# Point mutants of a minibinder against acyl carrier protein

Target, acyl carrier protein: MNKSIKDALNILEREYYKIKGSINQYKVREEILNRVEEMKNRSIEKQNIQNNTTKETVLNAFVKIIEDTGYSDTDYEITENMTVLNIKEKFNLDTWDWFDIMVEVSELFDVHLDDELYLDDVVLKDIIEEILKDI

Starting minibinder: DDDDDDEELFKFLIKVLQYILRNPGGRLSERSIFRALLHFRREFLSFSRPERRIIIDIAIRVVLS

Backbone model:
């Protein structure tokens, strides 16, 4: 171990307080509350549609979240046969952007996704199938 | 008063870092951060997307610097 807990905590305090004044707390809080309420309302509507929760339903959620997070100069069609690496390259996503996408999708469907599903060579179809098993 | 939500983010980062540093398995890496955030994923998910990015960025700076 190259770093003591005390040293790490001192660095954390310094880095946190560098950004504390730039965080728009009221705007972030309001956005969080609105997003949670919107997701609850979508859950209710999806429950009315849920008799047909399908591979396409999960794929469309991935498509929306990927497009909200990343950027592509062209209208790239995201397909289930793409790997994580393919998606990251097409939408200019780094590994942590992808981590956040996977976490958001797991929250949307209330499932746990094992860390091996985050790897670059994983095919999106396999992630979708794992989500469908756990619904 | 209006600092209470920022304290929750700070407390969460302390929890994440303590987990990383108290579970030595060789070299500290991005994988260490990954495993910690998955371990605490329910609390991590309670933060907004901008806050989650801040958590990740600070964790990287602390662990890999």
């Amino acid at each position: 171990m190259n770093k003591s807990i005390k040293d790490a905590l001192n660095i954390l305090e310094r880095e946190y307080y560098k950004i504390k004044g730039s965080i728009n707390q009221y705007k972030v809080r309001e956005e969080i509350l609105n997003r949670v309420e919107e997701m609850k309302n979508r859950s209710i509507e999806k429950q009315n549609i849920q008799n047909n929760t399908t591979k396409e339903t999960v794929l469309n959620a991935f498509v929306k979240i990927i497009e909200d997070t990343g950027y592509s100069d062209t209208d790239y069609e995201i397909t289930e046969n793409m790997t994580v690496l393919n998606i990251k390259e097409k939408f200019n996503l780094d590994t942590w952007d992808w981590f956040d996408i996977m976490v958001e999708v797991s929250e949307l469907f209330d499932v746990h996704l094992d860390d091996e599903l985050y790897l670059d060579d994983v095919v999106l179809k396999d992630i979708i199938e794992e989500i469908l098993k756990d619904i | 008063d209006d600092d209470d939500d920022d304290e929750e983010l700070f407390k969460f980062l302390i929890k994440v870092l303590q987990y990383i540093l108290r579970n030595p398995g060789g070299r500290l890496s991005e994988r260490s951060i990954f495993r910690a955030l998955l371990h605490f994923r329910r609390e991590f998910l309670s933060f907004s997307r901008p806050e989650r990015r801040i958590i990740i960025d600070i964790a990287i700076r602390v662990v890999l610097s």

All structures and binding outcomes described here were computed, not measured.

(1) Introduced into the starting design, Arg49Trp produced a large predicted loss in binding. Arg49, in the binder's third helix, had formed a salt bridge with target Glu104, which a neutral, bulky indole cannot do. The mutant could not be placed reliably on the target, so lost charge pairing was only a plausible cause. The starting design remained the current lead.

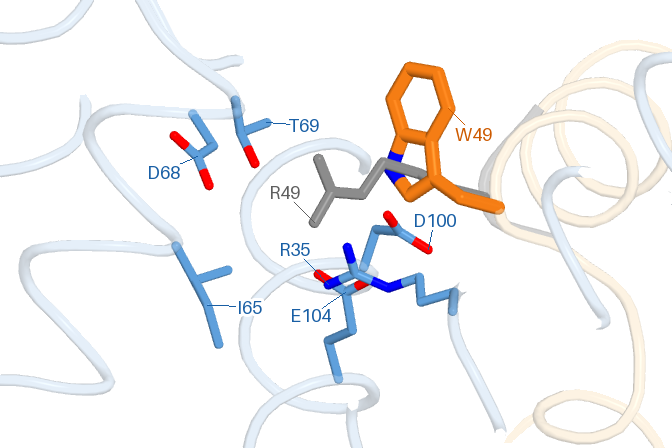
Arg49Trp, overlaid on the earlier pose, with the old side chain gray, the new one orange and target residues, including Asp100 and Glu104, blue. Throughout, dashed lines are the polar contacts of just the one model drawn; the text goes by what most predictions agree on, which may be fewer bonds.

(2) Predicted binding under Arg61His was impaired. In the third helix, Arg61 had lain against target Glu15 and formed a salt bridge with it. Histidine is shorter and mostly uncharged, and probably made a poorer partner for the carboxylate, although the mutant's binding mode was uncertain. Arg61 was retained.

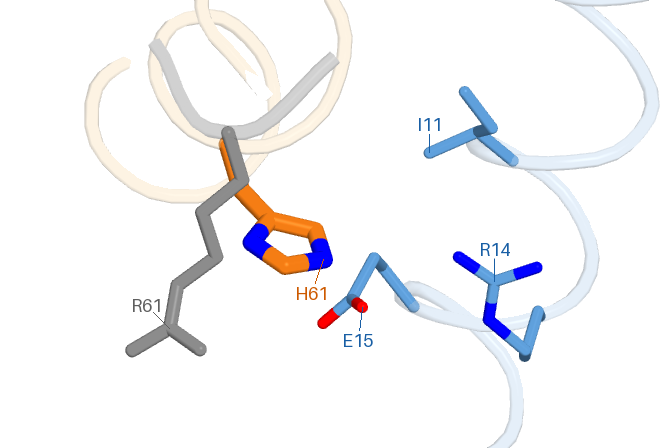
Arg61His, overlaid on the earlier pose, with target Ile11, Arg14 and Glu15.

(3) When the binder took on Leu45Tyr, its engagement with the target was predicted to be severely impaired. Leu45, in the second helix, had rested against target Val103 and Glu107. No dependable arrangement emerged for the mutant, but a larger, rigid ring with a polar hydroxyl may have fitted poorly where an aliphatic side chain had sat. The mutation was discarded.

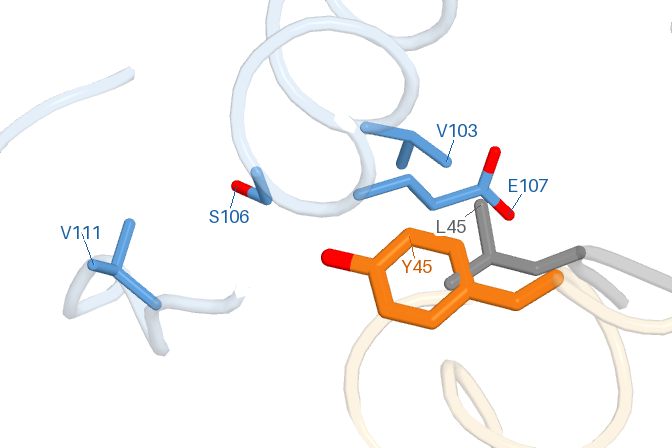
Leu45Tyr with target Val103, Ser106, Glu107 and Val111.

(4) In the Phe34Lys mutant, modelled recognition of the target was better. Phe34, in the second helix, had touched target Trp96, Phe99, Asp115 and Tyr118, whereas lysine touched only Trp96 and Phe99. Its methylene chain could still cover these rings, and its charge may have suited the acidic surroundings, although it formed no salt bridge with the target. Elsewhere, binder Asp2 paired with target Arg29, and binder Glu30 lost its hydrogen bond to Trp96. This mutant became the current lead.

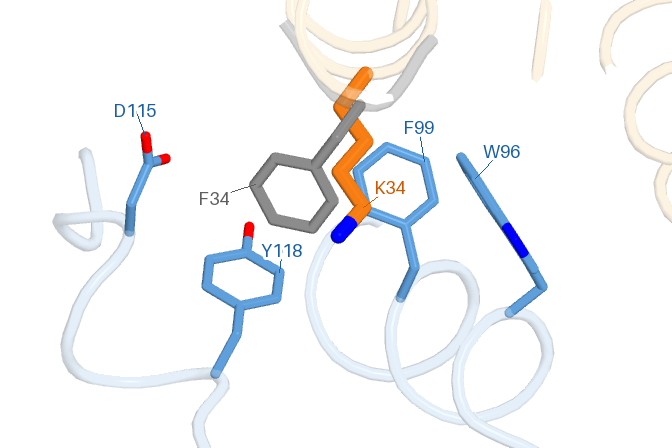
Phe34Lys with target Trp96, Phe99, Asp115 and Tyr118.

(5) Added to the current lead, Leu38Val produced a predicted gain in binding. The smaller side chain at this second-helix position kept contact with target Phe99 but no longer reached Val103. Binder Asp5, Arg41 and Pro50 gained contacts with target Lys27, Glu107 and Tyr26, respectively, while the salt bridge from binder Asp2 disappeared. Removing bulk may have let the surrounding surfaces settle together. The mutation was carried forward with Phe34Lys.

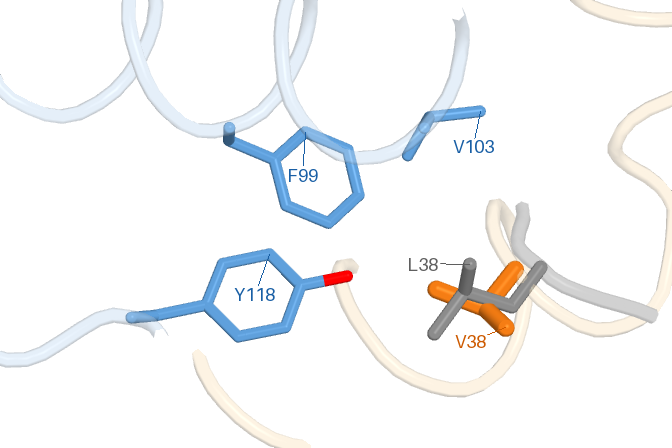
Leu38Val with target Phe99, Val103 and Tyr118.

(6) Computed binding under Glu51Lys was greatly impaired. Glu51, in the third helix, had lain against target Lys27, and its replacement instead formed a salt bridge with target Glu30. The new ion pair was evidently insufficient, perhaps because the charge reversal removed a favorable acidic neighbor of Lys27. The current lead was unchanged.

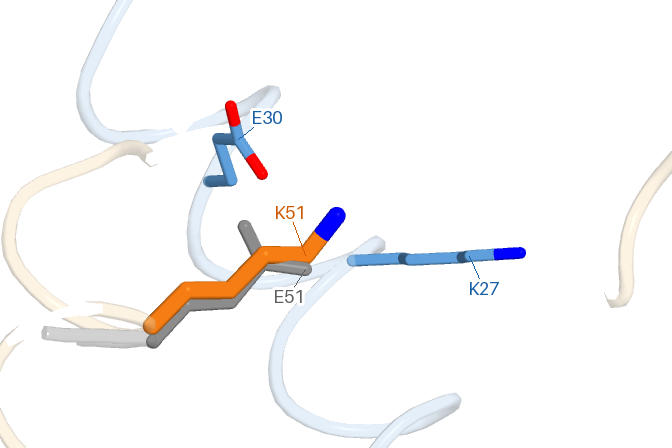
Glu51Lys with target Lys27 and Glu30.

(7) With Glu30Phe in the binder, engagement was expected to be much weaker. The binder's Glu30, in the second helix, had been in contact with target Trp96. Although phenylalanine can stack against tryptophan, this mutant yielded no trustworthy model of the complex, and the contacts left the loss unexplained. The glutamate was kept.

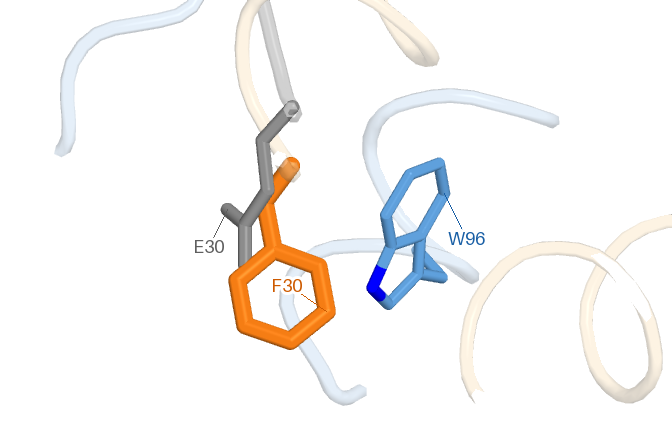
Glu30Phe with target Trp96.

(8) In the Arg52Ser mutant, predicted recognition was far poorer. From the third helix, Arg52 had formed salt bridges with target Asp100 and Glu104. Serine has neither the reach nor the charge to serve this acidic patch, which probably accounted for the loss, though the mutant's position on the target was unresolved. It was not pursued.

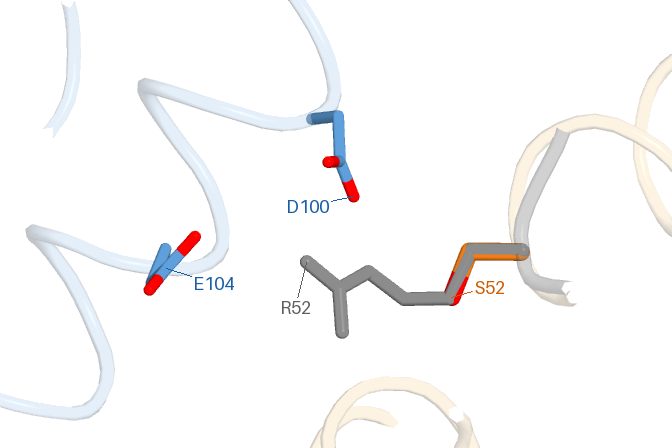
Arg52Ser, overlaid on the earlier pose, with target Asp100 and Glu104.

(9) Introduced into the current lead, Ile60Met produced a gain in computed binding. Both side chains at this third-helix position touched target Trp96, and no contacts changed elsewhere, so the contact pattern did not explain the gain. The flexible, unbranched methionine may have conformed better to the indole. The mutation joined Phe34Lys and Leu38Val in the current lead.

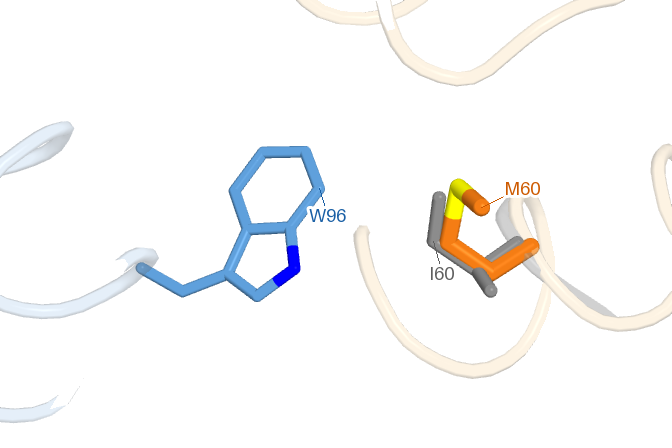
Ile60Met with target Trp96.

(10) Modelled binding under Arg61Ala was impaired. Alanine still touched target Glu15, but the salt bridge was gone. New contacts from binder Ser48 and Pro50 to target Arg35 and Glu31, respectively, did not compensate. Together with the histidine mutant, this suggested that the charge at position 61 mattered beyond simple contact. The arginine stayed.

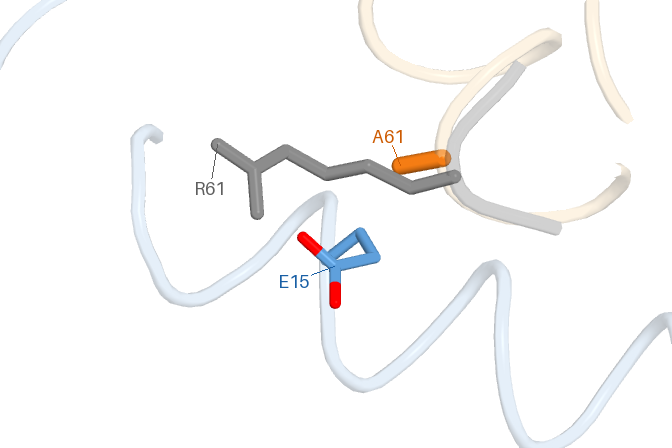
Arg61Ala with target Glu15.

(11) When the binder took on Arg27Pro, its predicted engagement fell sharply. Arg27, in the loop between the first and second helices, had hydrogen-bonded to target Asn2, whereas proline made no lasting contact. Binder Leu17, Gln18 and Leu28 also lost their respective contacts with target Ala8, Ile5 and Lys3. Proline's restricted backbone may have reshaped the loop and loosened its hold on the target's N-terminal segment. The mutation was rejected.

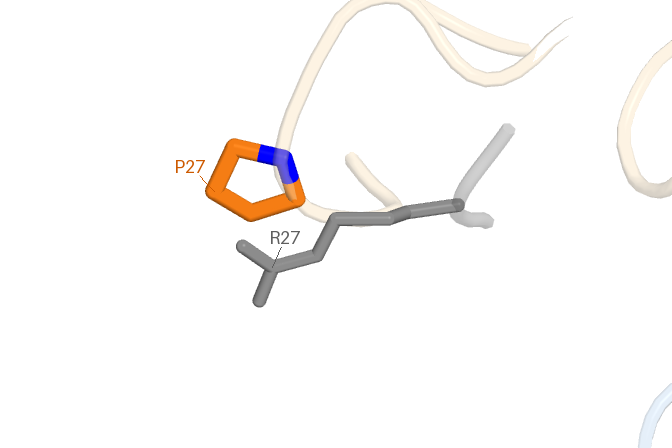
Arg27Pro, with the old binder overlaid on the new pose and no target residue near enough to be drawn.

(12) In the Arg49Ile mutant, recognition was predicted to be much poorer. In the current lead, Arg49 paired with target Asp97; isoleucine found no consistent partner, and the hydrogen bond from binder Arg27 to target Asn2 was also lost. Both an aromatic and an aliphatic replacement had now fared badly, suggesting that this acidic region favored a long cationic side chain even when its exact partner varied. Arg49 was retained.

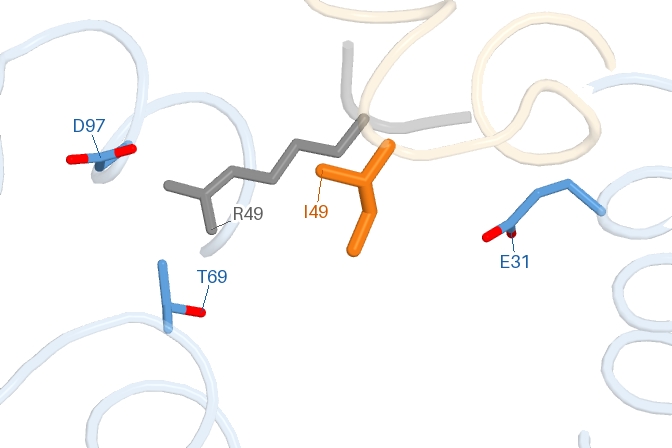
Arg49Ile with target Glu31, Thr69 and Asp97.

(13) Placed in the current lead, Leu37Trp produced a large loss in predicted binding. Leu37, in the second helix, had nestled against target Phe99. The much larger indole may have overcrowded this hydrophobic contact, but the mutant complex was too uncertain to confirm a clash. The leucine was kept.

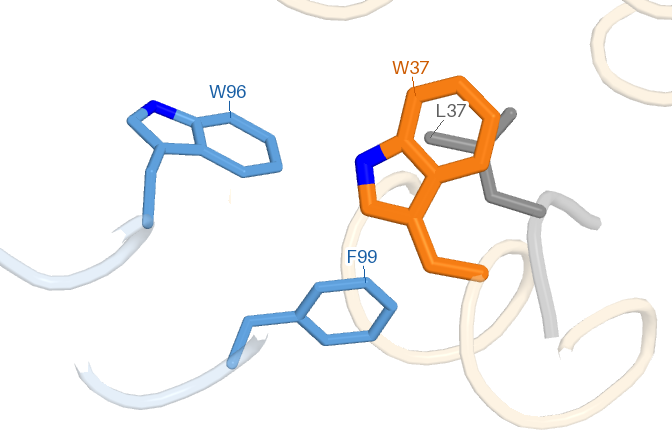
Leu37Trp with target Trp96 and Phe99.

(14) Computed binding under Arg61Val was severely impaired. Like alanine, valine stayed in contact with target Glu15 without a salt bridge, and binder Arg41 and Arg42 also ceased to pack against target Glu107. Loss of the ion pair could account for all three substitutions faring worse. The larger penalty here may have reflected valine's β-branching, which helices tend to disfavor. The current lead stood.

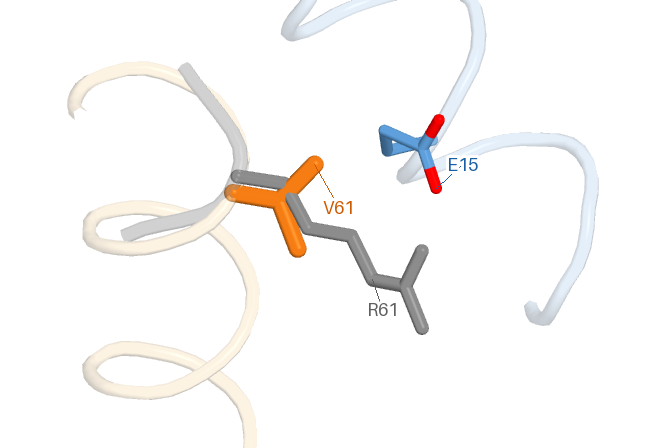
Arg61Val with target Glu15.

(15) With Leu28Phe, the binder's engagement was expected to be greatly reduced. Leu28 had touched target Lys3 from the loop after the first helix, but phenylalanine held no stable contact. Binder Gln18, Arg27 and Glu51 also lost interactions with target Ile5, Asn2 and Lys27, respectively. The ring may have displaced the loop, much as proline appeared to do at the adjacent position. The mutant was set aside.

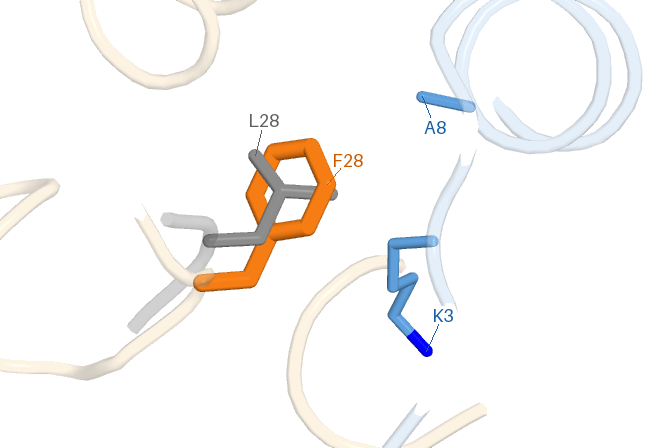
Leu28Phe with target Lys3 and Ala8.

(16) In the Lys34Met mutant, modelled recognition was far poorer. Methionine kept the contacts with target Trp96 and Phe99 and added Tyr118, while binder Arg41 lost its packing against target Ser106 and Glu107. Phenylalanine and methionine both reached Tyr118, yet both fared worse than lysine, suggesting that a charged tip was worth more here than additional hydrophobic contact. Lys34 was retained.

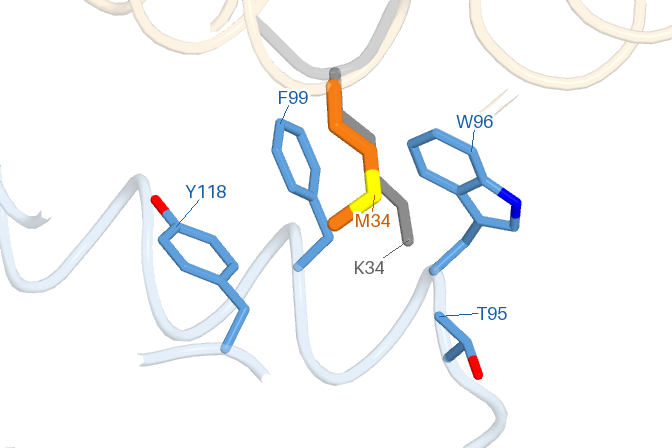
Lys34Met with target Thr95, Trp96, Phe99 and Tyr118.

The best design carried Phe34Lys, Leu38Val and Ile60Met. It was predicted to bind far better than the starting design, and its interface was modelled with confidence.

Final minibinder: DDDDDDEELFKFLIKVLQYILRNPGGRLSERSIKRALVHFRREFLSFSRPERRIIIDIAMRVVLS

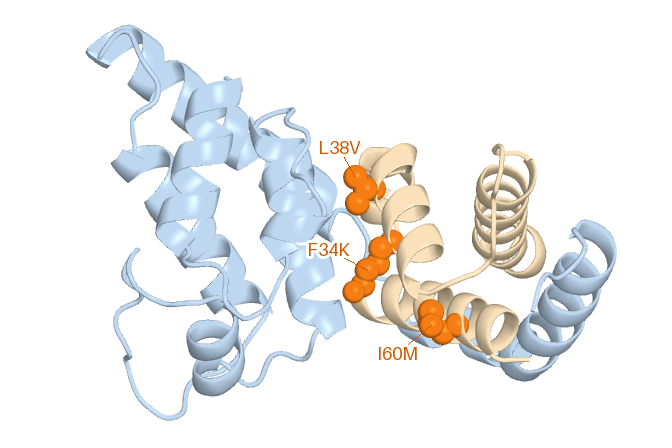
The final complex, with the target pale blue, the binder pale orange and the side chains that differ from the start shown as orange spheres.

Overall, the predictions favored long, positively charged side chains opposite the target's acidic residues. In the final design, binder Arg49, Arg52 and Arg61 paired with target Asp97, Asp100 and Glu15, respectively, and every replacement tried at these positions lowered predicted binding. Positive charge was not favored everywhere, since binder position 51, beside target Lys27, did much better as glutamate than as lysine.

Around target Trp96 and Phe99, the models preferred flexible or modestly sized binder side chains: Glu30, Lys34, Leu37, Val38 and Met60. They also favored binder Leu45 against target Val103 and Glu107, and a loop presenting Arg27 and Leu28 to target Asn2 and Lys3. Hydrophobic binder residues, including Phe10, Ile14, Leu17, Ile58 and Val62, covered the target helix bearing Leu12 and Tyr16, although their contribution was not tested by mutation. The predictions argued against aromatic rings at binder positions 28, 30, 34, 37, 45 and 49, proline at position 27, and trading a well-placed positive charge for a hydrophobic side chain.